Side-chain replacements in a minibinder against pyridoxamine 5'-phosphate oxidase

The binder covers a largely hydrophobic surface of beta strands, edged by charged residues and a loop, on pyridoxamine 5'-phosphate oxidase from Actinomycetes. All structures and binding outcomes here are computed predictions, not measurements.

Target sequence: MTTGADLQRGRSLNERGWGVVDTAGLESLSAQECFRLLAKIPLGRVVYTDRALPAVLPVTFALHEKAVIIRTSAHSRLAVAATGKVVAFEADEYAESCVRSGWSVVAIGHAVKVTDPGELEVARQLGLRAWAPDAEDWYIRISVEIVSGRRLPS

Starting binder, 65 residues in three helices: SSFDNMTPEERARLEAAKRRLLRLAREQGASPKLVDDFIAQAEEAARKKGLSVDSFLRFLEFMAQ

Backbone model:
């Protein structure tokens, strides 16, 4: 371990190869890479607070214009509890067969029901299937206001 | 401990997670209020569910990654 002039470790400091493997093989992902990864996977989970219970809900989603779009039912607890609230969303990819590019992305932002007819038309074209219910056109939009992510060790 | 009587170590963990979320918010153009509201909503839920302070802090630390 170098001691003198470079205390860069812990995390990258100079050329800031911090986006390169630094200590335990973990990489912080840029916001741009986080959005790119979210665009490629259709499943994630919403973490939201219901005054009665904290909840984690698996959802299918699509990314559109820095927002997570989710199809749900009209009376789901997510739809009822989430409007105007700050929620978190998480997606990841990790294979037991030692995939070296595993990752986890967390997004935080406001959740709202999509009501504008133009936005609804866009949402319908994202190809989201009804996860479990009776094929209602009920969409939730989570604006991604903070995003962060890391590559996972394999 | 309890949410009304957090130890100095627990308070330090909370503040560290909050500082990271605020840094991310600043870097990405989000309001500090977003972070405050997120943490307040999460704490309220943790209290109502009876989660330990440690479980709540682990949650925040994961979200602040």

Each variant is compared with the parent sequence, the best design up to that point. In the first, S55E replaces binder Ser55, a helix 3 residue with no stable target contact. The model expects improved binding, and the replacement is kept. Glu55 makes no stable contact either, so any benefit is presumably indirect, perhaps from glutamate's greater helix propensity.

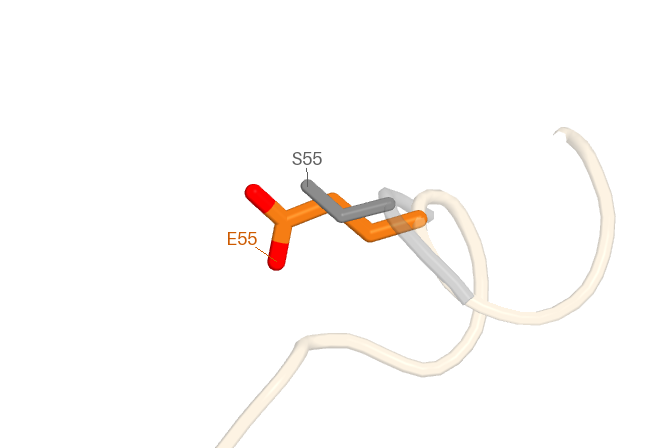
S55E, with no target residue near enough to draw; close-ups show old side chains in gray, new ones in orange and target residues in blue. Only one of the repeated predictions is pictured each time, with dashes for its possible hydrogen bonds; the description keeps to bonds found in a majority of the models.

The next variant combines A30V and Q41D. Binder Ala30, in the loop after helix 1, rests against target Glu145, while Gln41 in helix 2 touches target Val86 and hydrogen-bonds to its backbone. The predicted outcome is a steep decline in binding. The model finds no reliable binding arrangement, and the two effects cannot be separated here.

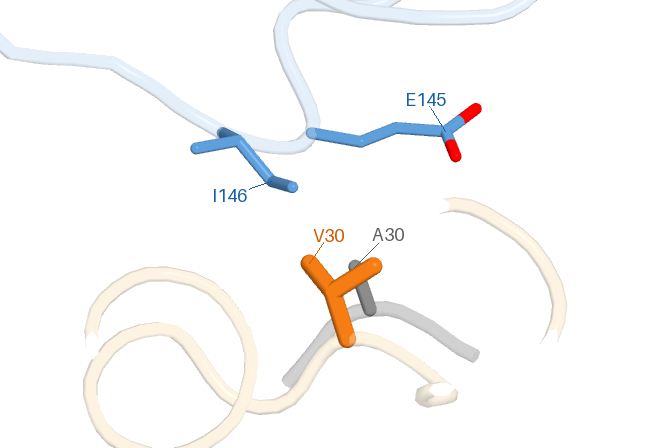
A30V beside target Glu145 and Ile146.

F38M replaces binder Phe38 in helix 2, whose ring lies on target Val86, Ala88 and Ile108. The prediction is that this weakens binding. Met38 retains only Val86, suggesting that a slim, flexible chain covers this hydrophobic patch less well than a broad ring.

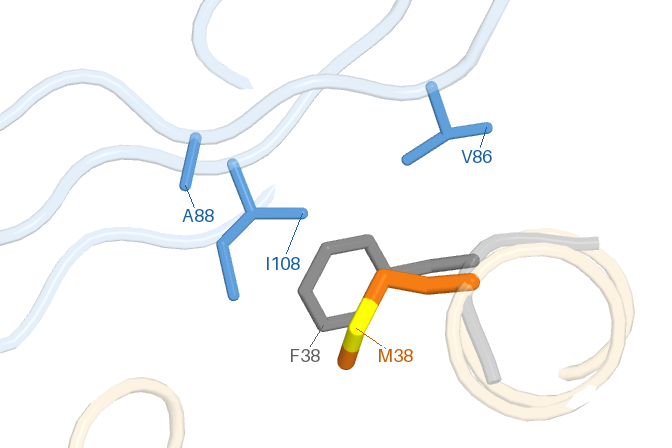
F38M with target Val86, Ala88 and Ile108.

Q41D alone replaces the binder glutamine bonded to the backbone of target Val86. The model expects diminished binding. Asp41 touches target Thr49 instead, and binder Met63 shifts from target Ala88 to Val47. Aspartate is shorter and has no side-chain hydrogen-bond donor, which probably explains the lost bond.

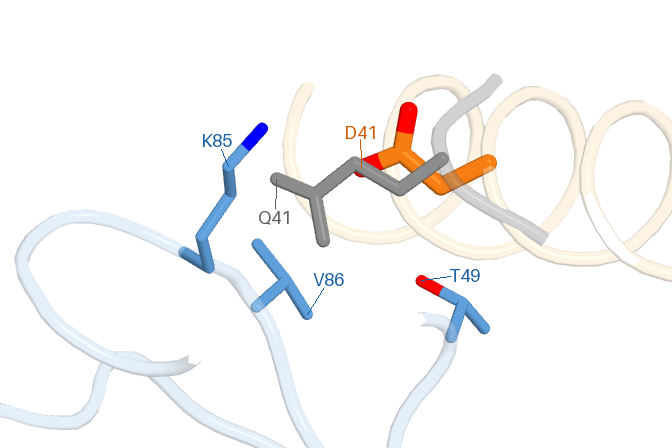
Q41D with target Thr49, Lys85 and Val86.

Q28N replaces binder Gln28 in helix 1, which lies against target Val147 and hydrogen-bonds to its backbone. The computed outcome is a large decline in binding, with no dependable placement of the binder. Asparagine keeps the amide but is one carbon shorter, so it may fail to reach the backbone.

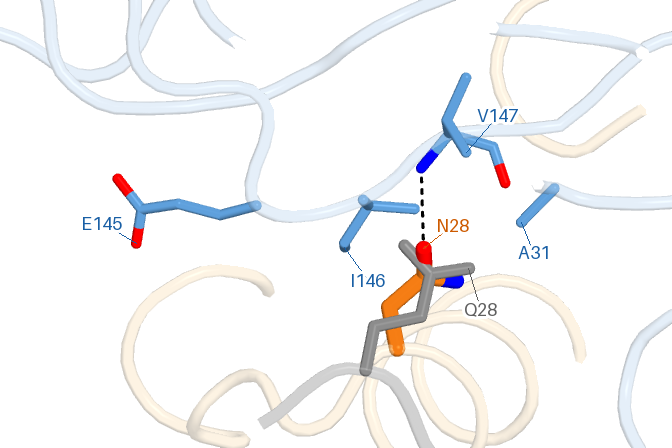
Q28N with target Glu145, Ile146 and Val147.

K49T replaces binder Lys49 in helix 2, which in the parent sequence only grazes target Ala52 and Leu53. The replacement is predicted to strengthen binding and is carried forward. Binder Thr49 settles against target Leu53 and Pro54. Its compact side chain may fit this loop better, and it removes a positive charge near target Arg51.

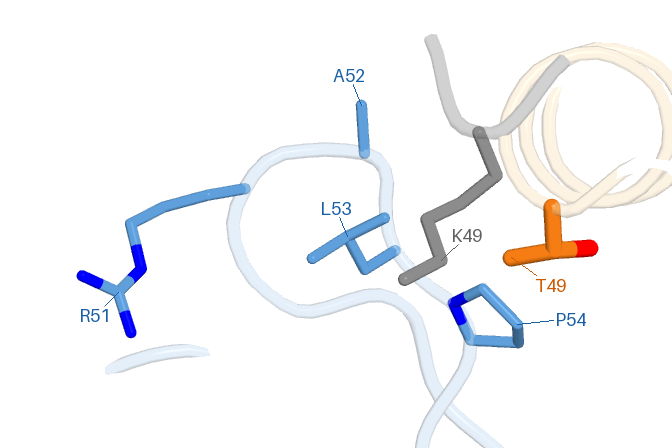
K49T beside target Arg51, Ala52, Leu53 and Pro54.

Q28E and M63S are made together. Binder Gln28 bonds to the backbone of target Val147, and Met63 in helix 3 covers target Ala88, Val106 and Ile108. The model expects greatly diminished binding and cannot place the binder reliably. Loss of the amide, loss of hydrophobic bulk, or both could be responsible.

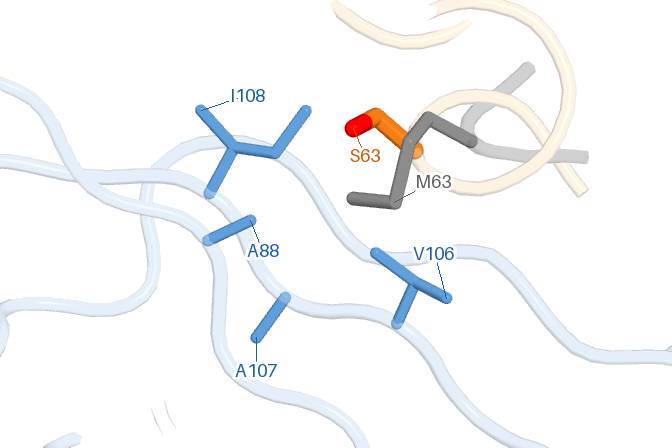
M63S, from the Q28E and M63S variant, with target Ala88, Val106 and Ile108.

T49L replaces binder Thr49, which contacts target Leu53 and Pro54. The predicted outcome is a sharp decline in binding. Leu49 keeps only Pro54, and binder Met63 loses target Ile108. Like lysine, leucine is longer than threonine and may fit the loop less well.

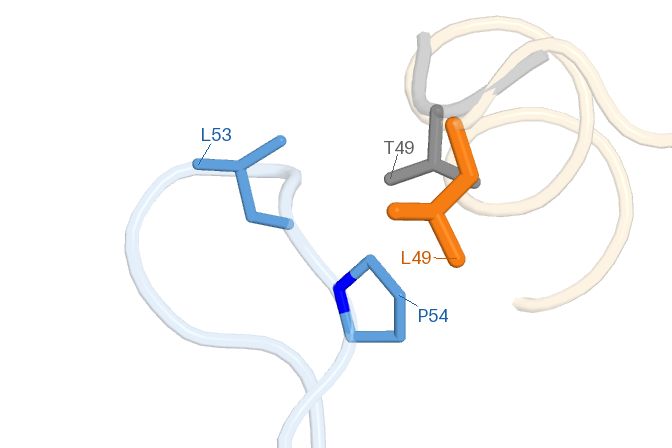
T49L with target Leu53 and Pro54.

Q41F puts an aromatic ring in place of binder Gln41, the partner of the target Val86 backbone. The prediction is that this greatly weakens binding. Phe41 only brushes target Thr49, and binder Leu34 loses target Gly109. The ring cannot supply the hydrogen bond, and its bulk may also disturb the seating of helix 2.

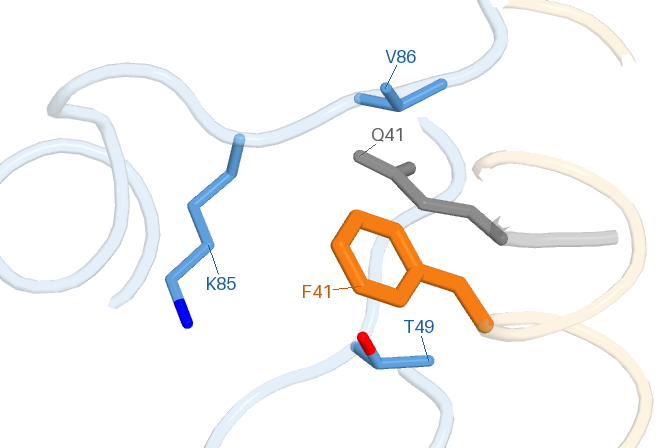
Q41F with target Thr49, Lys85 and Val86.

Q28E alone substitutes an acid for the binder amide bonded to target Val147. The model expects much poorer binding, with no trustworthy complex, so Q28E is enough to account for the result of its pairing with M63S. Glutamate matches glutamine in length but cannot donate a hydrogen bond, and it may be repelled by nearby target Glu145.

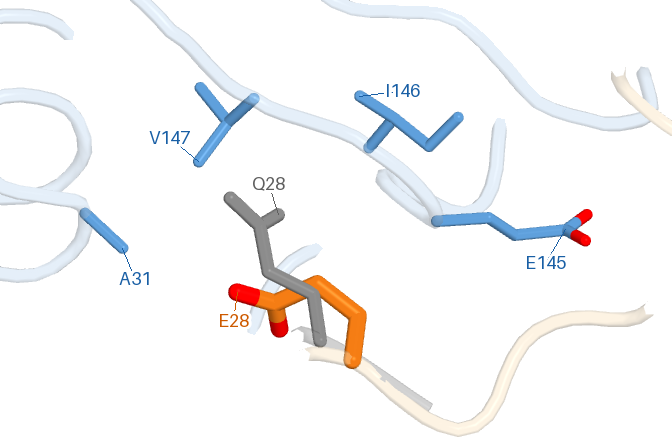
Q28E laid onto the parent's pose, with target Glu145, Ile146 and Val147.

Q41A trims binder Gln41, bonded to target Val86, to a methyl group. The computed outcome is a decline in binding. Ala41 makes only slight contact with target Thr49. Acidic, aromatic and small replacements all forfeit the backbone hydrogen bond, making that loss the likely common cause.

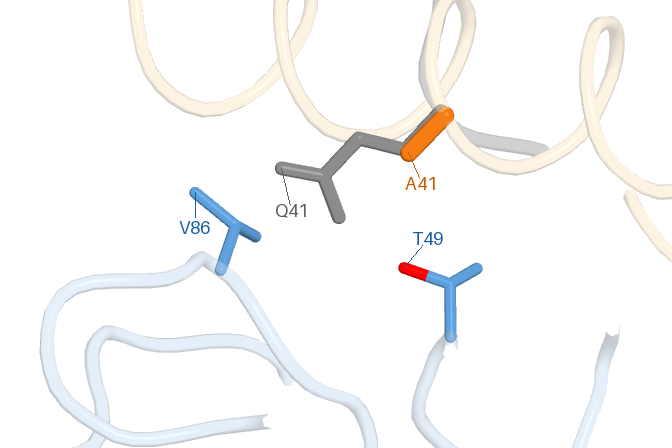
Q41A with target Thr49 and Val86.

A25V and V35A are combined. Binder Ala25 in helix 1 sits against target Ile146, which Val35 in helix 2 touches only lightly. The pair is predicted to weaken binding severely, and no reliable arrangement emerges. Packing around Ile146 or between the binder's helices may be disturbed, but neither replacement is tested alone.

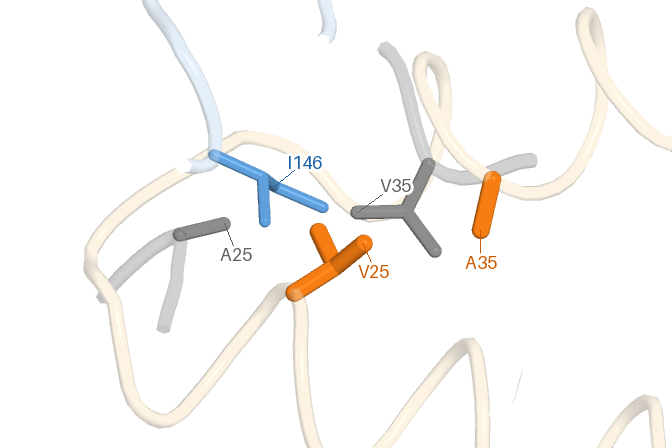
A25V and V35A with target Ile146.

L51S replaces binder Leu51, in the loop between helices 2 and 3, which has no lasting target contact. The model expects improved binding, and Ser51 joins the parent sequence. It makes no lasting contact either, and binder Gln65 loses a hydrogen bond to target Arg150, so the contacts do not explain the gain.

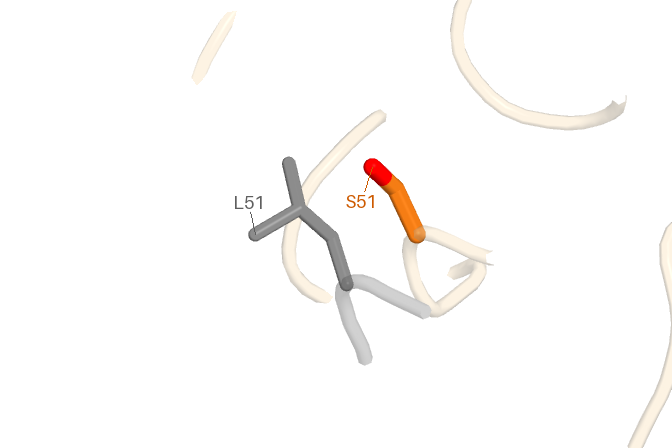
L51S, with no target residue near enough to draw.

A42I enlarges binder Ala42 in helix 2, which skims target Thr49. The predicted outcome is essentially no change in binding, and the parent sequence stands. Ile42 still only skims that threonine, while binder Met63 loses target Ile108. The added bulk apparently finds nothing to fill.

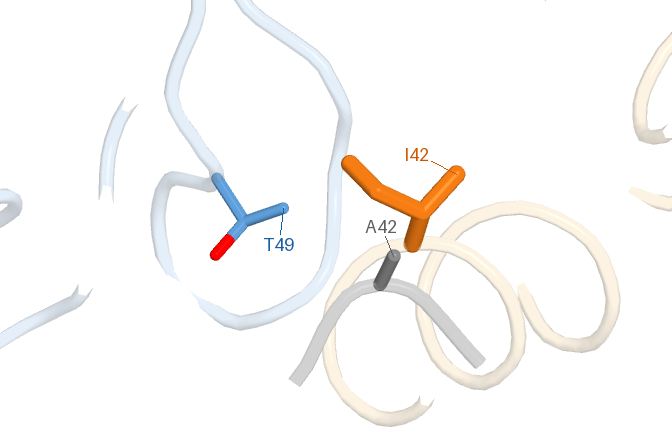
A42I with target Thr49.

A25T and M63S are introduced together. Binder Ala25 contacts target Ile146, and Met63 contacts target Ala88, Val106 and Ile108. The prediction is that the pair strengthens binding, and both are kept. Thr25 stays against Ile146, which binder Gln28 now also touches, while Ser63 only grazes methionine's former partners and target Ser148. Closer packing around Ile146 may contribute, although neither replacement can be credited alone. Because threonine is branched like valine, branching at position 25 seems insufficient to explain the A25V and V35A result.

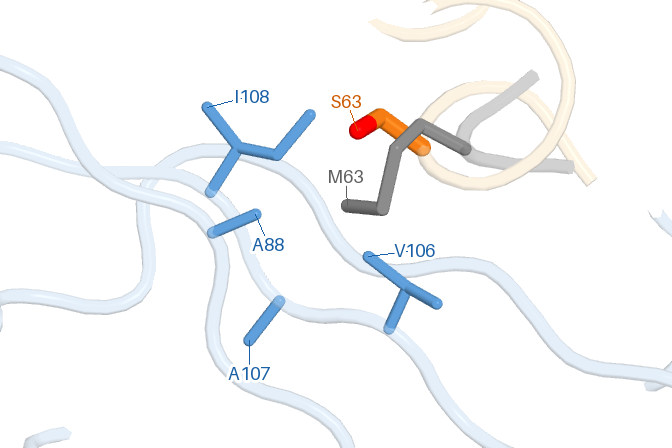
M63S, from the A25T and M63S variant, with target Ala88, Val106 and Ile108.

A30L enlarges binder Ala30, the loop residue against target Glu145. The model expects greatly diminished binding and gives no dependable placement. The loop probably lies too close to the target strand for a larger side chain, which would also fit the result for the variant containing A30V.

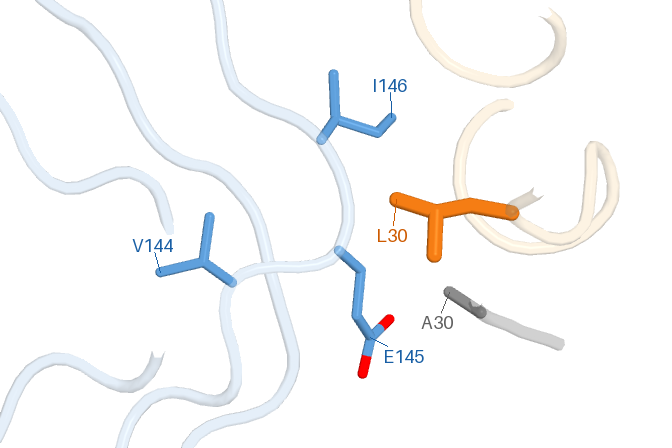
A30L with target Val144, Glu145 and Ile146.

Q28E is applied to the updated parent sequence, where binder Gln28 touches target Ile146 and Val147 and bonds to the Val147 backbone. The computed outcome is a large decline in binding, again without a reliable complex. The apparent need for a full-length amide persists in this background.

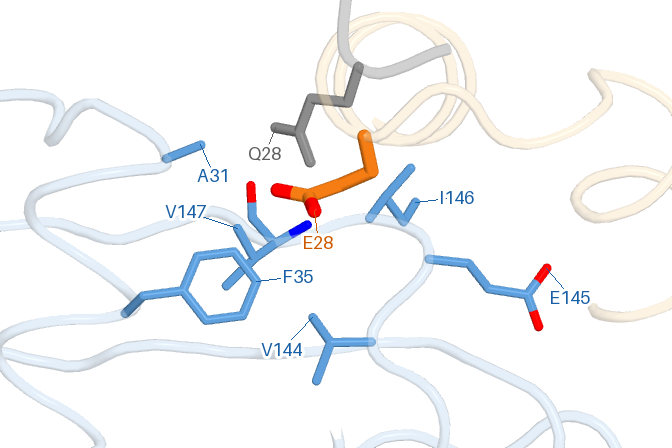
Q28E laid onto the parent's pose, with target Phe35, Glu145, Ile146 and Val147.

The best design carries A25T, K49T, L51S, S55E and M63S. It is predicted to bind far better than the starting binder, and its interface is modelled with confidence.

Final sequence: SSFDNMTPEERARLEAAKRRLLRLTREQGASPKLVDDFIAQAEEAARKTGSSVDEFLRFLEFSAQ

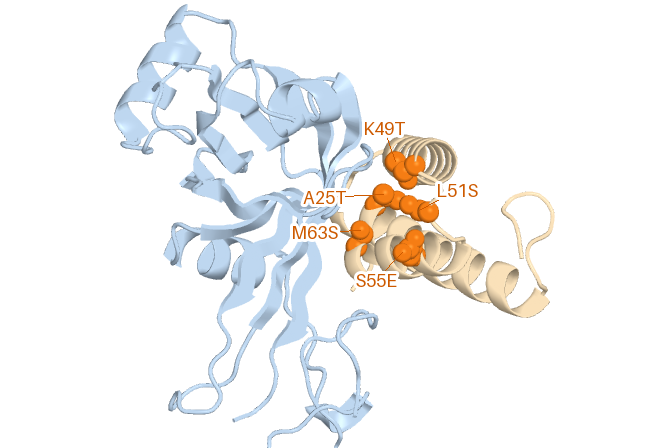
The final complex, with the target in pale blue, the binder in pale orange and side chains that differ from the start as orange spheres.

The predictions favor a binder with hydrophobic packing on the strands and two glutamines bonded to the target backbone, Gln28 at Val147 and Gln41 at Val86. Between them, binder Phe38 covers target Val86, Val87, Ala88 and Ile108, where its ring is preferred to methionine. Binder Leu24 and Leu34 contact target Ile146, Phe59 and Phe62 contact target Val47, and Gln65 bonds to target Ser104 and Ser148, although none of these is varied.

Elsewhere the model favors compact side chains: alanine at binder position 30, threonine at 49 (beside target Arg51 in the final complex), and Thr25 with Ser63 as a pair. Away from the interface it prefers binder Ser51 and Glu55. The replacements to avoid, on these predictions, are those that shorten or remove either glutamine's amide, give up the ring at position 38, or put leucine at position 30 or 49.